# Shaping a minibinder against a TrkA family potassium uptake protein

Target, a TrkA family potassium uptake protein: MKRRTFAVIGLGTFGSTVATELARFGNPVMGIDIDEKIVGRYADVLSEAVIADGRDELALREAGVGNYDVALVAIGEDLEANILCSMSVKMLGVKTIWVKALSKTHHRILSKIGADRIVLPEQEVGQHIAQMLHNPLVRDYVSLGNGFHVVDLTVPEPLEGRAVGEVKLLSGYDLRALGAMREGEFLSCESGELELKTGDKLLVLGRRADLRRFGDDLLDEA

Starting minibinder, 64 residues: SEDELIELLSEVFGISPDFIRKILNFFMPMSDEDDEDDVIEQLLDILSLLYMERNFGDDFFDDD

Backbone model:
């Protein structure tokens, strides 16, 4: 198994979370931030913690950023600093570069610079939370790619006593029940005979639009 | 003339000459030909996006 090394530049909430989780997984991680107090906070958790200005290519070179396999540029409050840092990391020859973008316009700039992956965590999480707030019966969901998601639907009272097969997930919505969680136990939906109870967490696979339509129909019935 | 262009772009877009020069220098080594038009096009694209971000913020409307 190949172990990779990580440089995380910008140790705000997002960057420090990524850096500390990577370190918890047993990876060598260097954390870089311009703020001495922030660097000090993570000095005992990371393999290295360095005070450096992400705008300063020479400082990044002297910190050894170019020797790392992967860099995450997570500077979150200064668009120019984020772009300068991203360009510097690229010029230092880091093979895999992830950048936190501050906006979709910023994402376009980073694409031109040649970042390998660009993330918009606030927008992505915000869209996810809005879905959960919009329909309180829909809890956690996981994106599987290509438009498919798994959601955790709380069974409302009007569905109590019905068999899961009677809900017509597949025929009515092109959705598939994966199972249900009841009081910490996993219950199989294979037979379609599982009798639903209010409060069950029904695990459903499908496309986002179909899941929303089903969830909206459930909310209207509740 | 390069310096004059950078100062003009700095005035037009409200972006420091040093930042413009760093963007320009980033793309110059990537051009394997003497196609300076391609480097200038990349520079202008980025400066336009920076100007849009500064004055209009995040553009959710073009996600599609």
């Amino acid at each position: 198994m190949k172990r990779r090394t990580f440089a995380v530049i910008g140790l705000g909430t997002f960057g420090s979370t990524v850096a500390t989780e990577l370190a918890r997984f047993g990876n060598p991680v260097m954390g870089i931030d311009i703020d001495e107090k922030i660097v000090g906070r993570y000095a005992d958790v990371l393999s290295e913690a360095v005070i450096a200005d992400g705008r300063d290519e020479l400082a990044l070179r002297e910190a050894g950023v170019g020797n790392y396999d992967v860099a995450l540029v997570a500077i979150g409050e200064d668009l120019e600093a984020n772009i300068l840092c991203s360009m510097s990391v690229k010029m230092l020859g880091v093979k895999t570069i992830w950048v936190k973008a501050l906006s979709k316009t910023h994402h376009r700039i980073l694409s031109k610079i040649g970042a390998d992956r660009i993330v918009l965590p606030e927008q992505e999480v915000g869209q996810h939370i809005a879905q959960m707030l919009h329909n309180p019966l829909v809890r956690d969901y996981v994106s599987l790619g290509n438009g498919f998601h798994v959601v955790d639907l709380t069974v409302p009272e009007p569905l109590e006593g019905r068999a899961v097969g009677e809900v017509k997930l597949l025929s009515g919505y092109d959705l598939r029940a994966l199972g249900a969680m009841r009081e910490g136990e996993f219950l199989s939906c294979e037979s379609g005979e599982l009798e639903l109870k209010t409060g069950d967490k029904l695990l459903v696979l499908g496309r986002r639009a179909d899941l929303r339509r089903f969830g909206d129909d459930l909310l209207d019935e509740a | 003339s390069e310096d004059e262009l950078i100062e003009l772009l700095s005035e037009v877009f409200g972006i420091s000459p040093d930042f413009i020069r760093k963007i320009l220098n980033f793309f110059m080594p990537m051009s394997d030909e003497d196609d300076e038009d391609d480097v200038i096009e990349q520079l202008l694209d980025i400066l336009s996006l920076l100007y849009m971000e500064r004055n209009f913020g995040d553009d959710f409307f073009d996600d599609d």

The site is mostly helical. Target residues L79, I83, L84, M87, M91, I109 and I113 form a nonpolar patch, accompanied by the charged E80, K90, R108 and K112. The starting binder meets it with F19, K22, I23 and F26 from helix 2 and D45, I46, L49, L50 and E53 from helix 3, while its tail reaches target S103 and K104.

All structures and outcomes here are computed, and none has been confirmed by experiment. Each design is made from the parent, the best design so far, and compared with it. Swaps always refer to the binder.

## 1. L50I and E53I

With L50I and E53I in helix 3, predicted binding is stronger. Position 50 shifts from target L79 and I109 to I83. Position 53 gives up a hydrogen bond to target S103, keeps L79 and T105, and adds H106. Binder R54 gains a salt bridge with target E80, while binder D58 loses its hydrogen bond to the backbone of target K104. A hydrocarbon plausibly suits the surroundings of L79 better than a carboxylate, though neither swap is tested alone. Both are carried forward.

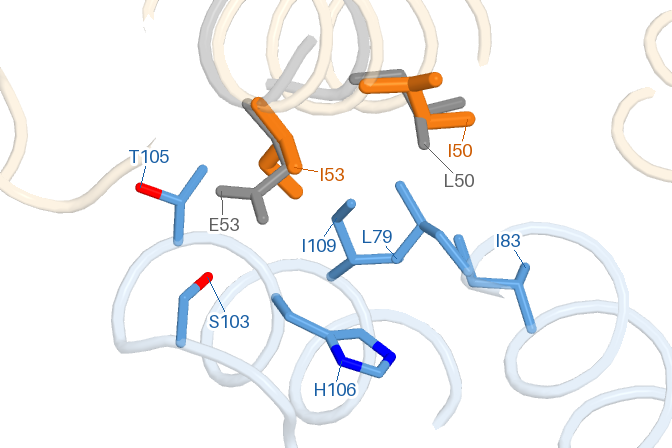
E53I and L50I near target L79, I83, S103, H106 and I109, with old side chains gray, new ones orange and target residues blue. Here and below, any dashes link polar atoms that lie close in one sampled model; the text counts only contacts that most of the models share.

## 2. K22R and L49I

The design carrying K22R and L49I ranks worse. In helix 2, arginine keeps lysine's contact with target L84 and adds hydrogen bonds to target S88 and the target's R55 backbone. In helix 3, I49 holds target R108 and I109 but loses T105. Binder I53 also leaves target H106, while binder F27 meets target K112. The lost packing may outweigh the new bonds, and the parent stays.

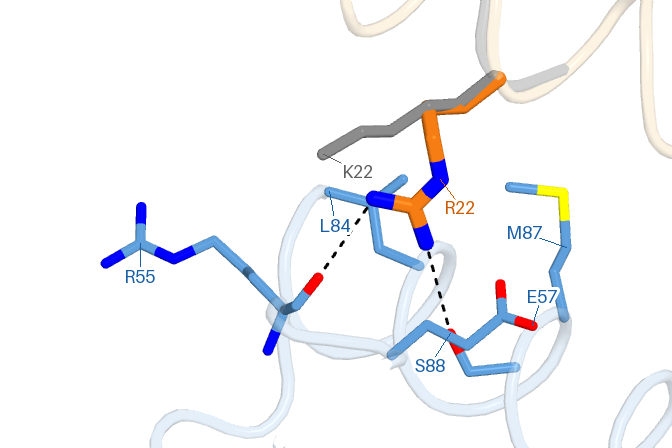
K22R beside target R55, L84 and S88.

## 3. I46V and D59E

Swapping in I46V and D59E leaves the ranking about level. On helix 3, I46 rests against target I109 and K112, which the shorter valine only grazes. Tail position 59 has no lasting contact in either form. A little less bulk at 46 seems tolerable, but neither swap is kept.

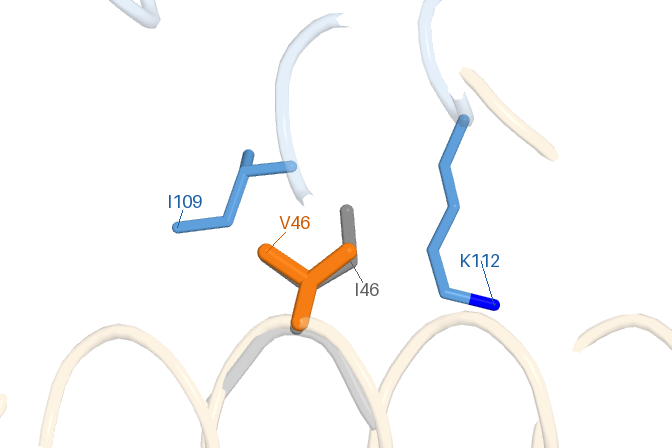
I46V beside target I109 and K112.

## 4. F26L, Q42N and L49Q

Together, F26L, Q42N and L49Q are strongly disfavored by the calculation. In the parent, F26 lies against target M87, K90, M91 and I113, Q42 hydrogen-bonds to target K112, and L49 covers target T105, R108 and I109. The variant cannot be placed reliably, so its contacts are unknown. Smaller side chains at 26 and 42 and a polar one at 49 may loosen both helices at once. The swaps are dropped.

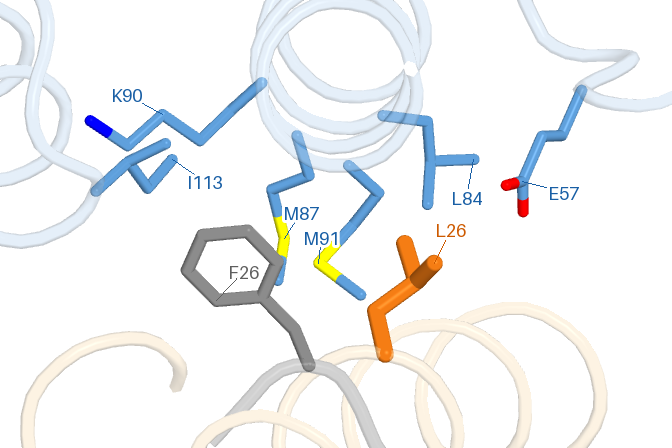
F26L among target M87, K90, M91 and I113.

## 5. L49V and D62E

L49V with D62E comes out far behind in the prediction. Valine still touches target T105 and I109 but no longer reaches R108. In the tail, D62 forms a salt bridge with that same arginine, whereas E62 finds no regular partner. Both swaps thus withdraw from target R108, and either could account for the drop. The parent stands.

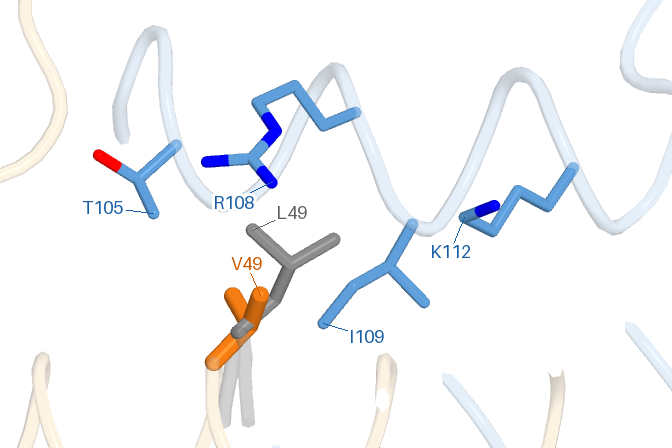
L49V beside target T105, R108 and I109.

## 6. L49Y and D62Q

Predicted binding is essentially unchanged by L49Y and D62Q. Tyrosine spans target T105, R108 and I109 as leucine does, and binder F27 gains contact with target K112. Q62 loses the salt bridge to target R108 and only brushes K104. That bridge therefore looks dispensable, which points toward valine as the problem in design 5, unless tyrosine is compensating here. Neither swap is retained.

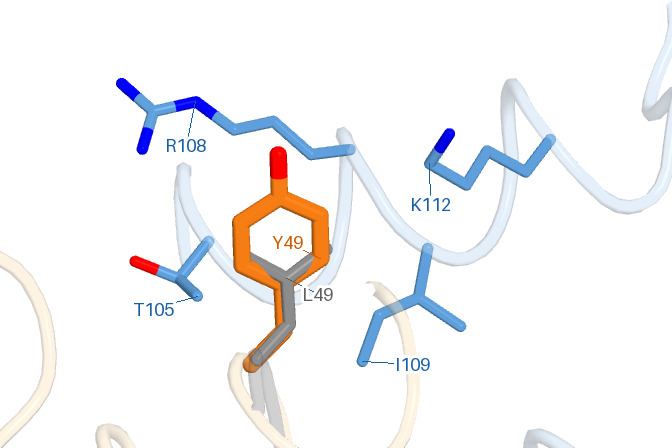
L49Y beside target T105, R108, I109 and K112.

## 7. I23Y, D58L and D62W

The combination of I23Y, D58L and D62W ranks far worse. The parent sets I23 of helix 2 against target M87, while in its tail D58 skims target T105 and D62 pairs with target R108. No dependable arrangement emerges for the variant. Tyrosine may crowd the space beside M87, but its effect cannot be separated from that of a greasier tail. All are discarded.

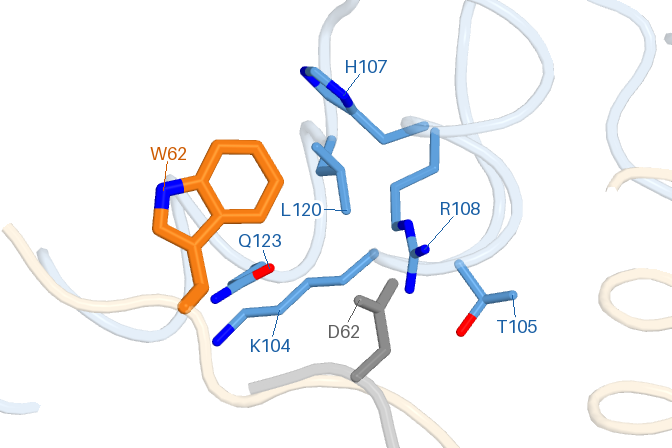
D62W, overlaid on the parent's pose, near target K104, T105 and R108.

## 8. L8E and D18Y

The calculation favors the design with L8E and D18Y. Position 8, in helix 1, has no persistent target contact before or after. D18 in helix 2 has none either, but tyrosine there lightly touches target R55 and L84. The ring may extend the edge of the interface, though so faint a contact hardly explains the gain. This design becomes the parent.

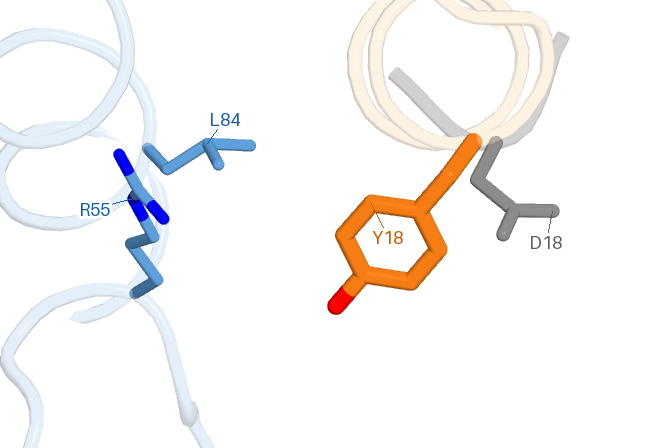
D18Y beside target R55 and L84.

## 9. F19N and F26W

Predicted binding is much weaker after F19N and F26W. In the parent, F19 sits against target E80, I83 and L84, and F26 against the patch around target M87 and M91. The variant's placement is uncertain. Asparagine removes a nonpolar ring, and tryptophan may be too large for its niche, so either could unseat helix 2. Both phenylalanines stay.

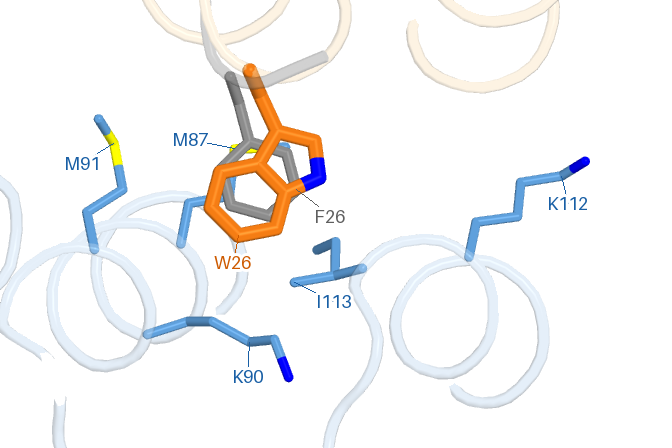
F26W among target M87, K90, M91 and I113.

## 10. F26K and F27E

Introducing F26K and F27E puts the design far behind in the prediction. The parent's F26 covers target M87, K90, M91 and I113, and its helix 2 neighbor F27 leans on target K112. No reliable binding mode is found for the charged replacements. Burying charge against nonpolar side chains is costly, and target K90 might also repel a lysine. The parent is unchanged.

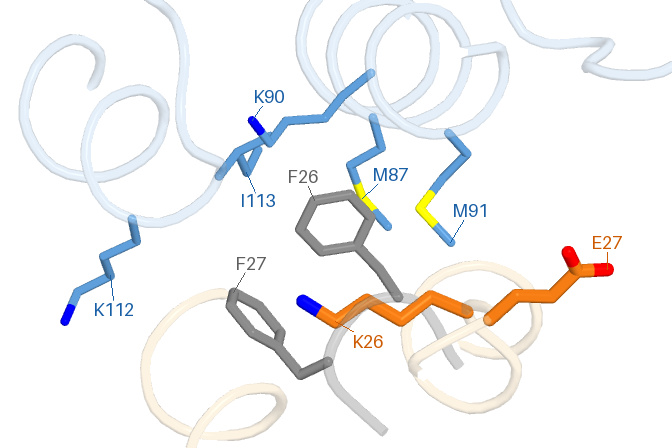
F26K and F27E near target M87, K90, M91, K112 and I113.

## 11. D38K, F56P and F61I

With D38K, F56P and F61I, the design ranks better. Position 38 lies in helix 3 and the others in the tail, and none holds a target contact before or after. Binder D58 even loses a hydrogen bond to target S103. The contacts do not explain the gain, which might come from the binder's own charge balance or tail shape. All the swaps pass into the new parent.

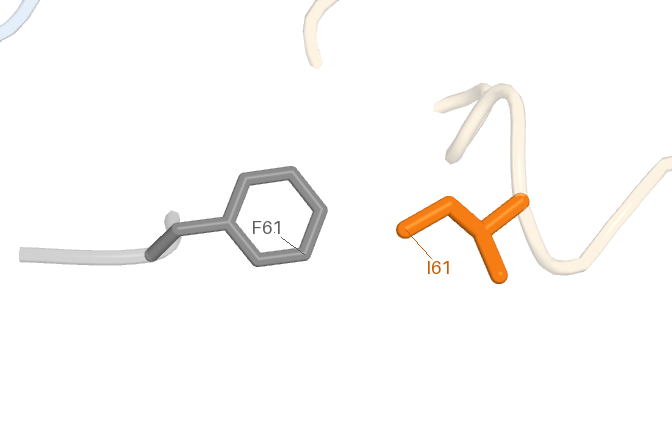
F61I, with the old binder overlaid on the new pose and no target residue near enough to draw.

## 12. D34G and F60H

D34G and F60H make little difference to the prediction. Both are loop positions that, in this parent and the variant alike, form no stable contact with the target. That fits the neutral result, and the swaps are left behind.

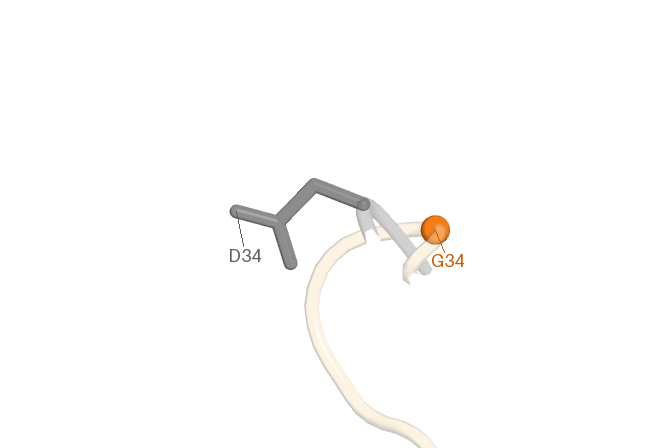
D34G, with no target residue near enough to draw.

## 13. I23P, F27I and L49I

The calculation heavily disfavors I23P, F27I and L49I in combination. In the parent, I23 meets target M87, F27 just grazes target K112, and L49 lies across target T105, R108, I109 and K112. The variant has no trustworthy placement. Proline lacks a backbone NH and probably distorts helix 2, although L49I also appears in the lower-ranked design 2. None is kept.

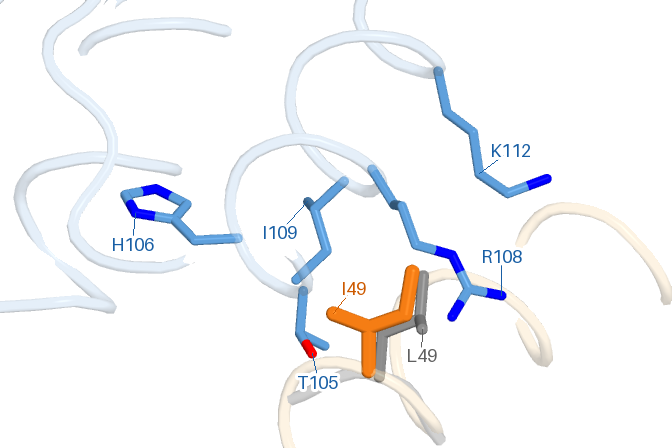
L49I, overlaid on the parent's pose, near target T105, R108, I109 and K112.

## 14. F19Y and M52F

Pairing F19Y with M52F weakens predicted binding. Tyrosine keeps the contacts with target E80 and L84 but loses I83, perhaps because its hydroxyl resists burial and shifts the ring. Position 52 in helix 3 stays out of the interface, making F19Y the likelier cause, though not an isolated one. The parent remains.

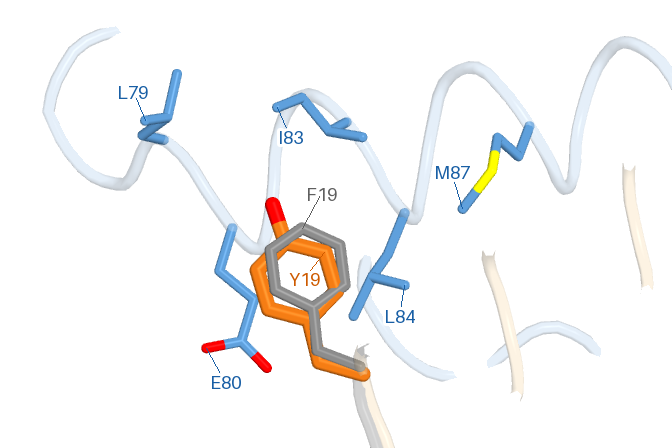
F19Y beside target E80, I83 and L84.

## 15. K22L and M52L

The design with K22L and M52L comes out behind in the prediction. Leucine preserves lysine's packing against target L84 but cannot make the salt bridge that this parent forms with target E57. Position 52 again has no lasting contact. The lost bridge is a plausible cause, although design 2 keeps a positive charge here and still ranks worse. Neither swap is adopted.

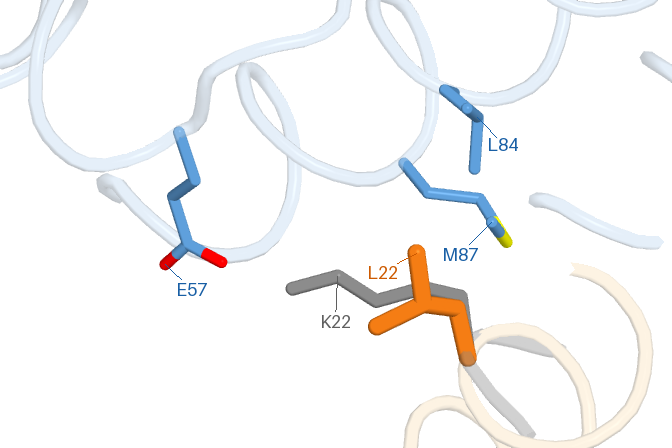
K22L beside target E57, L84 and M87.

## What this target wants from a binder

The best design is design 11, which ranks far better than the start and carries L8E, D18Y, D38K, L50I, E53I, F56P and F61I.

Final sequence: SEDELIEELSEVFGISPYFIRKILNFFMPMSDEDDEDKVIEQLLDILSLIYMIRNPGDDFIDDD

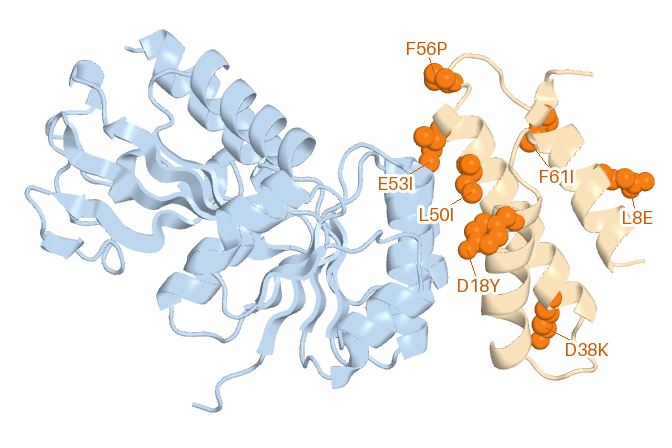
The final complex, with the target pale blue, the binder pale orange and side chains that differ from the start as orange spheres.

The predictions favor a nonpolar face built from two helices. Helix 2 supplies phenylalanines at 19 and 26 and isoleucine at 23, covering target I83, L84, M87, M91 and I113. Helix 3 supplies aliphatic side chains at 46, 50 and 53, with leucine or tyrosine at 49 spanning target T105, R108 and I109. Around this core, binder K22 pairs with target E57, binder R54 with target E80, and binder Q42 and D45 with target K112.

Because the swaps come in groups, lessons about single positions remain inferences. The calculation disfavors designs that replace F19 or F26, put proline or tyrosine at 23, exchange K22 for arginine or leucine, or place valine, isoleucine or glutamine at 49. It favors keeping that core intact and exploring the rim and the positions outside the interface.